Side chains at a nanobody interface with an NTF2 family protein

The surface covered by this nanobody was a patchwork of strands, loops and part of a helix, with aromatic and aliphatic side chains lying among charged ones. It belonged to a nuclear transport factor 2 (NTF2) family protein from Sphaerisporangium. All structures and binding outcomes described here were computed, not measured.

Target sequence: MDVIERYFQVAQRQDHEGVAACFSEDGVVVDEGRAYRGRPEIQGWREATAGTWTYTVTVLDTEHLGGQEYKAHTLVRGDFPGGEVKLTFRFTLRDGLIARLHIGEQP

Starting nanobody: QVQLVESGGGLVQAGGSLRLSCAASGILIGGLLLAWYRQDPGKQRALVARISAGGSTYYDDSVKGRFTISRDNAKNTVHLQMNSLKPEDTAVYYCNAARVLAKESYWGQGTQVTVSS

Backbone model:
Amino acid sequence: MDVIERYFQVAQRQDHEGVAACFSEDGVVVDEGRAYRGRPEIQGWREATAGTWTYTVTVLDTEHLGGQEYKAHTLVRGDFPGGEVKLTFRFTLRDGLIARLHIGEQP
Amino acid sequence: QVQLVESGGGLVQAGGSLRLSCAASGILIGGLLLAWYRQDPGKQRALVARISAGGSTYYDDSVKGRFTISRDNAKNTVHLQMNSLKPEDTAVYYCNAARVLAKESYWGQGTQVTVSS
Repeated sequence: MDVIERYFQVAQRQDHEGVAACFSEDGVVVDEGRAYRGRPEIQGWREATAGTWTYTVTVLDTEHLGGQEYKAHTLVRGDFPGGEVKLTFRFTLRDGLIARLHIGEQP
Repeated sequence: QVQLVESGGGLVQAGGSLRLSCAASGILIGGLLLAWYRQDPGKQRALVARISAGGSTYYDDSVKGRFTISRDNAKNTVHLQMNSLKPEDTAVYYCNAARVLAKESYWGQGTQVTVSS
């Protein structure tokens, strides 16, 4: 199982420590314009409870962009405003781990 | 500190128009899901319109064709153009900004819209 598949699997299970472990020690998530740097902040990103909604993420397709870069097109559904949004996850891998994940509606 | 400030509410006759504005400070809205909610006395806030970071929109059935949500990332604002207003549109309207995956949410103070017959 590659690390991208593992990321989505552990994220769907709400295994926040497992999500952080998918990243290199210096890994970065940029989630809709906000950055989380290193495994403790990435785990905190997944553990955030400020909002009251739940959601599921469905991977619609994946794309190899060249080198160590990959893109996953997703549909996010839940009880947040509008009930759904399409998000693109752009992964930069290093040594079998995620060095950078950028999430937004454009790469 | 993050702050959302609504403006543009007021009293208008039925059939008229208003344009609500929401100015954000302490955060850039460019990556955020932006929404307008309404609140009737004694009820929870209800979604009126939503615009995603990429421009995809959603409208409650009661306002489709009459209301238009828009965003101006350069000015850090979100707007609600309200046309063909009806007395039942009377409510307090709230601006909301959210980051879905982080479950992060910010609210404005609200602006009163009153539509007289």

Residues are numbered sequentially along each chain, not by an antibody scheme. At the start, the binder's third binding loop, CDR3, met the target's Asp31, Glu32, Arg34, Trp53, Tyr55 and several hydrophobic strand residues. CDR1, CDR2 and the framework gathered around target Pro81, and CDR2 also hydrogen-bonded to target Glu105. Each round tested one replacement in the working design, the best obtained up to that point.

Round 1 changed Gly31 to Pro in CDR1, where the glycine only grazed target Glu32. Given this replacement, the model expected greatly improved binding, and it was kept. The proline rested against target Glu32 and Gly33. The backbones of binder Val100 and Leu101 gained hydrogen bonds to Glu32, while binder Arg99 lost its hold on target Asp31. The ring probably both added contact surface and stiffened the loop.

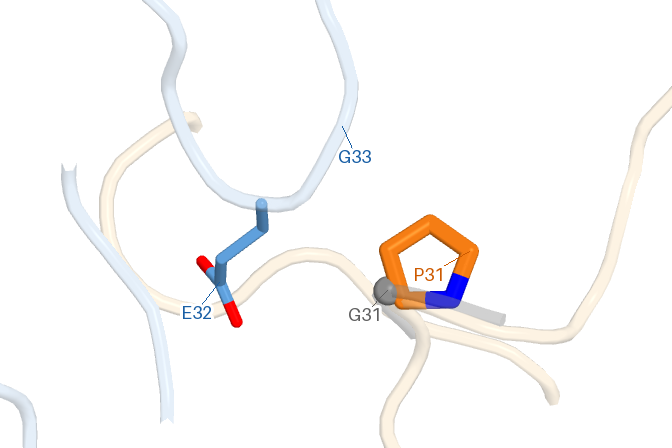
Gly31 to Pro beside target Glu32 and Gly33, with the old residue gray, the new one orange and the target's residues blue. The close-ups each come from a single predicted structure, whose polar contacts are dashed; some don't hold up in repeat predictions, and the text doesn't count them.

Round 2 changed Lys103 to Arg in CDR3. The lysine lay against target Gly51, Trp53 and Tyr55. Predicted affinity went up, and arginine entered the working design. It left Gly51, stayed with both aromatic residues and hydrogen-bonded to the Trp53 backbone. Its flat guanidinium group, which can donate hydrogen bonds while lying beside rings, likely suited this spot.

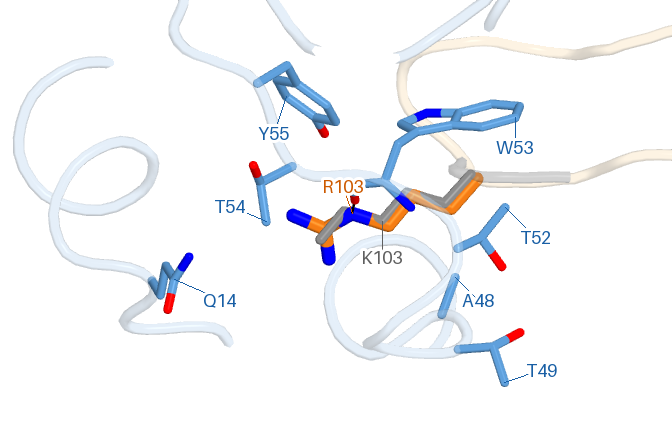
Lys103 to Arg, with target Thr52, Trp53, Thr54 and Tyr55.

Round 3 changed Val100 to Ile in CDR3. The valine touched target Phe80, and its backbone hydrogen-bonded to target Glu32 and Trp53. With isoleucine, the modelled complex was weaker, so valine stayed. Isoleucine preserved those interactions and also reached target Val85, so the contacts did not explain the loss.

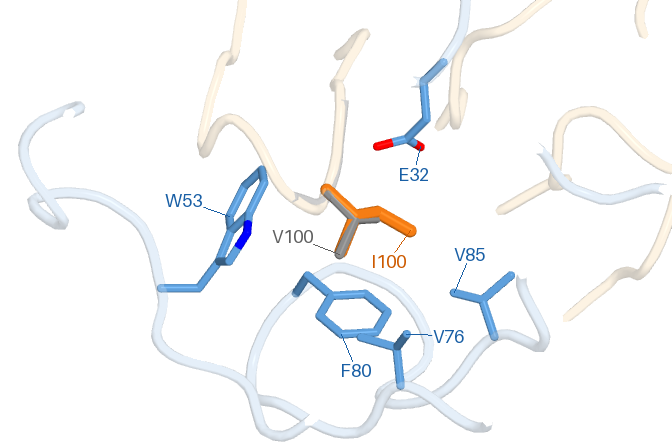
Val100 to Ile, with target Glu32, Trp53, Phe80 and Val85.

Round 4 changed Arg50 to Thr in CDR2. The arginine touched target Pro81 and hydrogen-bonded to the backbone of target Glu84. The replacement did essentially nothing to predicted binding and was not adopted. Threonine still met Pro81 but lacked the hydrogen bond, while binder Ala35 left Pro81 and binder Val100 reached target Val85. The bond to Glu84 therefore seemed dispensable.

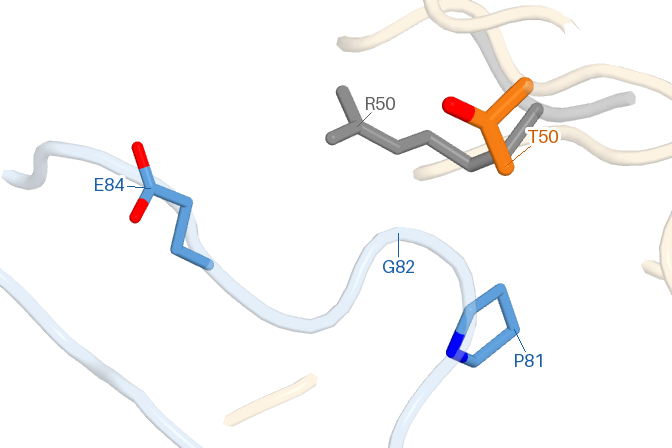
Arg50 to Thr, with target Pro81, Gly82 and Glu84.

Round 5 changed Ala102 to Leu in CDR3, where the alanine brushed target Asp31, Tyr36, Trp45 and Ala48. The replacement severely impaired computed binding and was dropped. Leucine lay against Trp45. The alanine's light contacts may have marked a confined space with little room for a larger group.

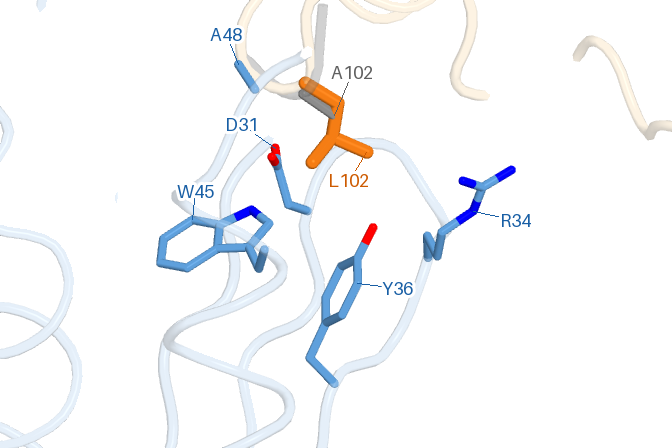
Ala102 to Leu, with target Asp31, Tyr36, Trp45 and Ala48.

Round 6 changed Leu101 to His. This CDR3 leucine sat among target Asp31, Tyr55, Val76, Leu87, Phe89 and Ile103, with backbone hydrogen bonds to target Glu32 and Tyr55. On evaluation, histidine hurt predicted binding, and leucine remained. Histidine kept the backbone bonds, hydrogen-bonded to Asp31 and touched target Trp45, but lost Val76, Leu87, Phe89 and Ile103. A new polar bond apparently could not repay the loss of that hydrophobic cluster.

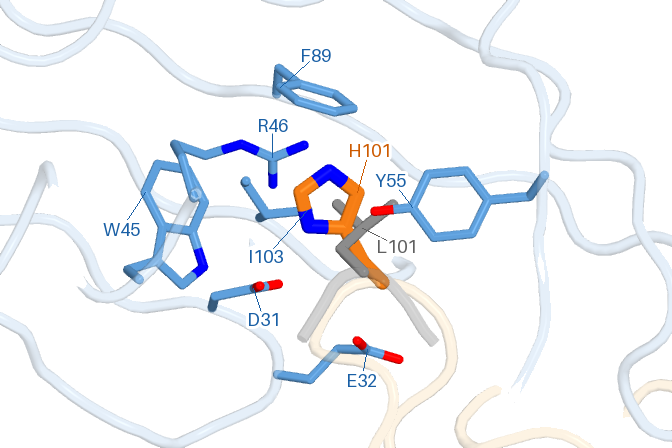
Leu101 to His, with target Asp31, Trp45, Tyr55, Phe89 and Ile103.

Round 7 changed Leu33 to Met in CDR1, where the leucine rested on target Phe80 and Pro81. The model expected about the same binding, so leucine was retained. Methionine held both contacts and extended to target Val85. Either hydrophobic chain seemed able to cover this loop.

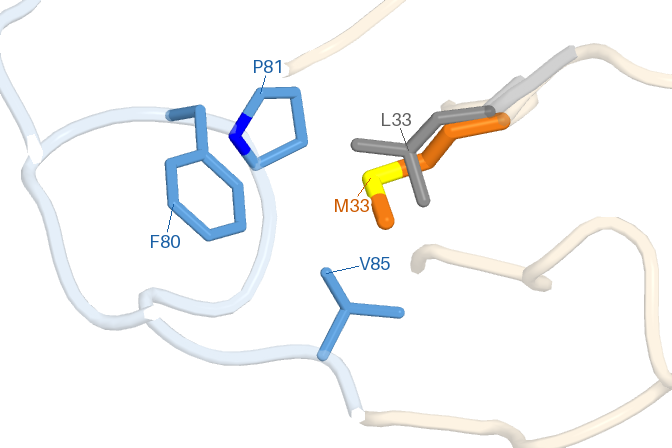
Leu33 to Met, with target Phe80, Pro81 and Val85.

Round 8 changed Arg99 to Lys in CDR3. The arginine lay along target Glu32, hydrogen-bonding to its backbone, and touched target Arg34 despite their like charges. Predicted affinity fell sharply, and arginine stayed. Lysine still touched Glu32 but lost the hydrogen bond and Arg34. Among other shifts, binder Leu101 left target Phe89. Since the charge was unchanged, the shape and hydrogen bonding of the guanidinium group were probably what mattered.

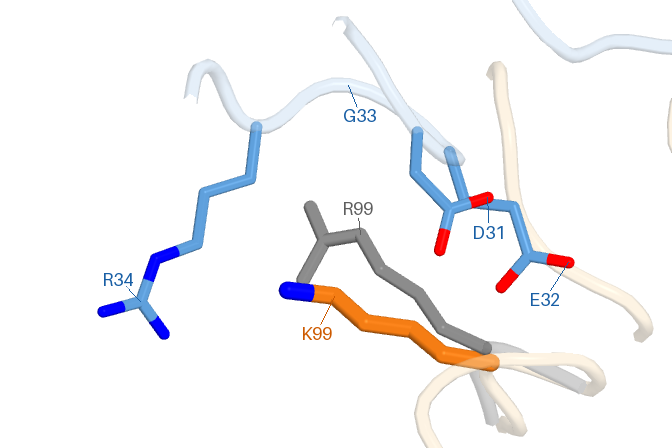
Arg99 to Lys, with target Asp31, Glu32, Gly33 and Arg34.

Round 9 changed Arg103 to Leu. The arginine contacted target Trp53 and Tyr55 and bonded to the Trp53 backbone. With leucine, the complex was predicted to be far weaker, and the replacement was discarded. The variant could not be placed reliably on the target, so its contacts were unknown. Leucine's lack of a side-chain hydrogen-bond donor was one possible cause.

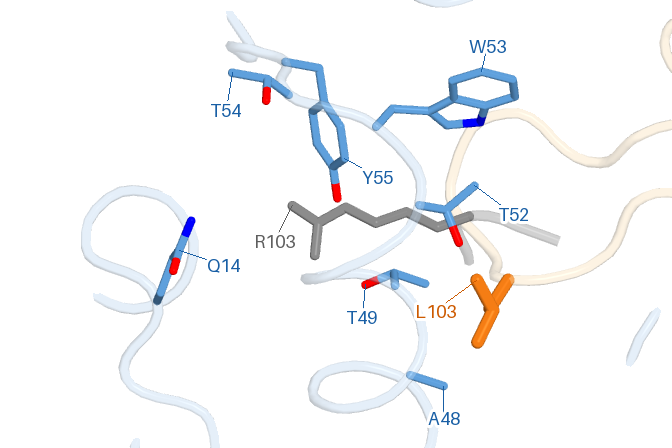
Arg103 to Leu, with target Thr52, Trp53 and Tyr55.

Round 10 changed Gly54 to Ser in CDR2, where the glycine backbone hydrogen-bonded to target Glu105. This made almost no difference to modelled binding, and glycine remained. Serine kept that bond and added its own hydrogen bond and contact with Glu105, while binder Val100 reached target Val85. The extra bond may only have replaced one made with water.

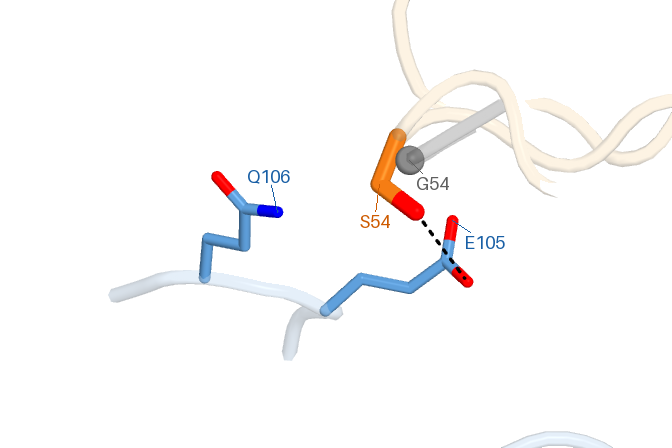
Gly54 to Ser, with target Glu105 and Gln106.

Round 11 changed Arg103 to Tyr, replacing the side chain that lay against target Trp53 and Tyr55 and bonded to the Trp53 backbone. Tyrosine strongly impaired predicted binding and was not kept. It touched both aromatic residues as well as target Arg46 and Thr52, but the hydrogen bond was gone. Binder Ala35, Leu47 and Arg50 also lost target Pro81, with the latter two meeting Gly82. The ring may have cost a useful bond and nudged the binder out of position.

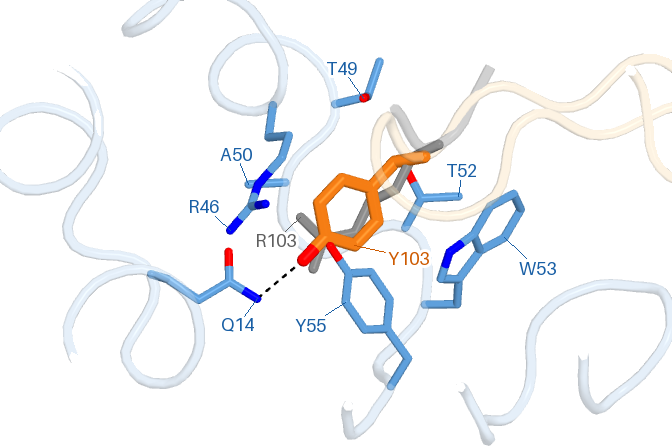
Arg103 to Tyr, with target Arg46, Thr52, Trp53 and Tyr55.

Round 12 changed Ala102 to Trp. The alanine made only glancing contact with target Asp31, Tyr36, Trp45 and Ala48. In the calculation, tryptophan hurt binding badly, and alanine stayed. The indole pressed against Tyr36, Trp45 and Ala48. As with leucine, the bulk probably brought crowding that outweighed the added contact.

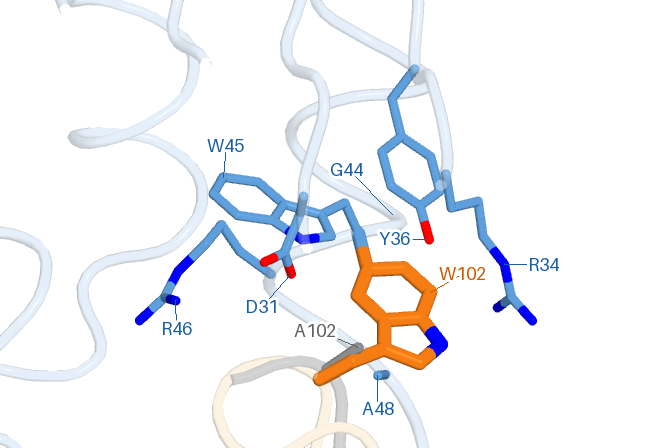
Ala102 to Trp, with target Tyr36, Trp45 and Ala48.

Round 13 changed Ala98 to Val in CDR3, where the alanine touched target Trp53. Given valine, the model expected improved binding, and it joined the working design. Valine met both Trp53 and target Pro81, and binder Arg50 gained contact with target Gly82. The small branched chain likely filled a gap between two target loops.

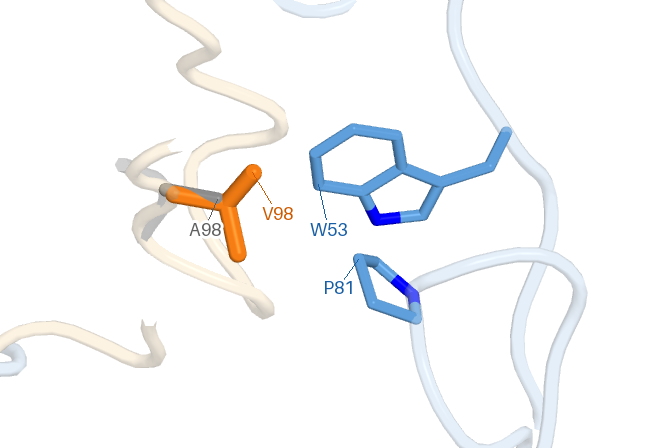
Ala98 to Val, with target Trp53 and Pro81.

Round 14 changed Val100 to Ile again, now with Val98 in the binder. Val100 still touched target Phe80 and made backbone bonds to target Glu32 and Trp53. Predicted affinity was flat, and valine was retained. Isoleucine kept those interactions and again reached target Val85, while binder Leu33 lost Phe80. Neither attempt suggested any benefit from the extra carbon, though its cost appeared to depend on the surrounding design.

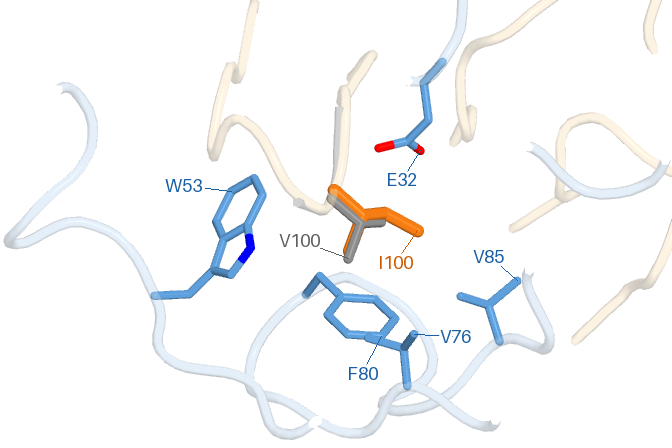
Val100 to Ile, with target Trp53, Val76, Phe80 and Val85.

Round 15 changed Leu101 to Phe. The leucine nestled among target Tyr55, Val76, Leu87, Phe89 and Ile103, its backbone bonded to target Glu32 and Tyr55. With phenylalanine, the computed complex was much weaker, so leucine stayed. No trustworthy bound arrangement emerged from which to read contacts. Taken with histidine, the result suggested that a rigid ring fitted this cluster less well than a branched aliphatic chain.

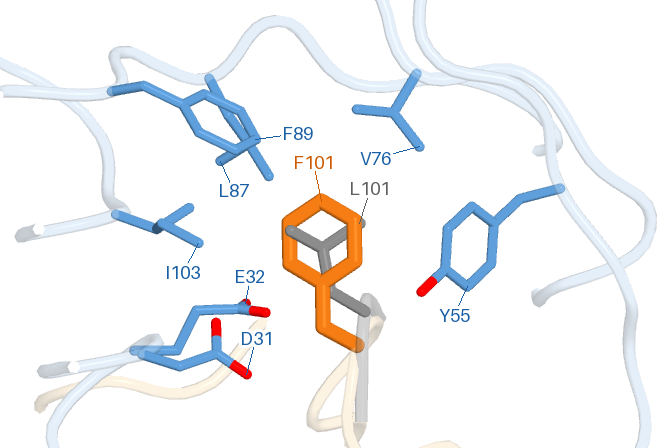
Leu101 to Phe, with target Tyr55, Val76, Leu87, Phe89 and Ile103.

Round 16 changed Arg50 to Phe. The arginine lay over target Pro81 and Gly82 and bonded to the Glu84 backbone. The replacement greatly reduced predicted binding and was rejected. Phenylalanine kept Pro81 and Gly82 without the bond, while binder Leu33 lost target Phe80 and binder Tyr58 lost Gly82. Threonine had given up the same bond harmlessly, so the likelier cause was a bulky ring disturbing its neighbours.

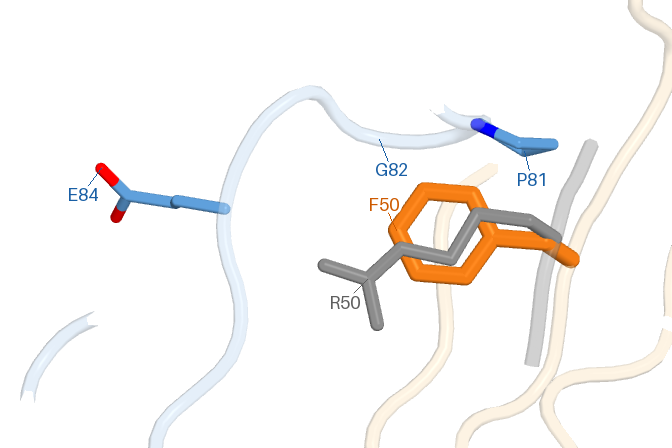
Arg50 to Phe, with target Pro81, Gly82 and Glu84.

Round 17 changed Leu28 to Ile in CDR1, where the leucine had no lasting contact with the target. The replacement had no appreciable effect on expected binding and was not carried forward. Isoleucine did not engage the target either, which was presumably why the swap mattered so little.

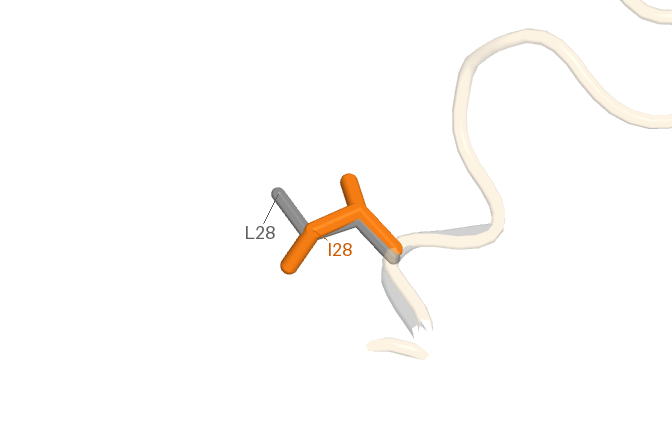
Leu28 to Ile, with no target residue near enough to be drawn.

Round 18 changed Pro31 to Leu. The proline rested against target Glu32 and Gly33. On evaluation, leucine hurt predicted binding, and proline remained. Leucine touched Glu32 but not Gly33. Like glycine, it lacked the ring that restrains the backbone, which supported the idea that proline contributed through both fit and rigidity.

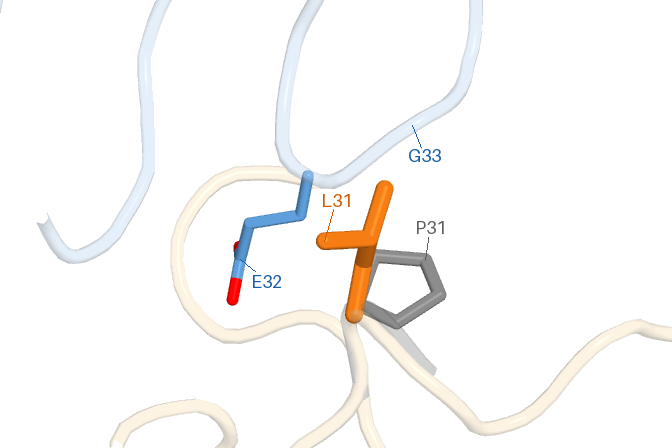
Pro31 to Leu, with target Glu32 and Gly33.

The best design overall combined Gly31 to Pro, Ala98 to Val and Lys103 to Arg. It was predicted to bind far better than the starting nanobody, and its interface was modelled with confidence.

Final nanobody: QVQLVESGGGLVQAGGSLRLSCAASGILIGPLLLAWYRQDPGKQRALVARISAGGSTYYDDSVKGRFTISRDNAKNTVHLQMNSLKPEDTAVYYCNAVRVLARESYWGQGTQVTVSS

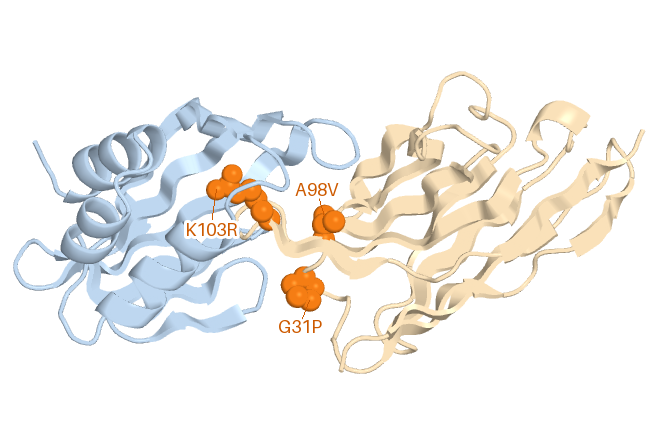
The whole final complex, with the target pale blue, the binder pale orange and the side chains that differ from the start shown as orange spheres.

For this target, the predictions favored an interface carried largely by CDR3. They preferred valine at binder position 98 to bridge target Trp53 and Pro81, arginine at 99 against target Glu32 and Arg34, and valine at 100 beside target Phe80. They also favored leucine at 101 in the hydrophobic cluster, a small residue such as alanine at 102, and arginine at 103 to meet target Trp53 and Tyr55 while bonding to the backbone. In CDR1, proline at 31 best suited target Glu32 and Gly33.

The model was indifferent to isoleucine at binder position 28, methionine at 33, threonine at 50 and serine at 54, and found no advantage in isoleucine at 100. It argued against lysine at 99, rings at 50 or 101, bulk at 102, and leucine or tyrosine at 103. Added contact alone was a poor guide: the predicted gains came from modest changes in size that appeared to match the local shape and hydrogen bonding of the target.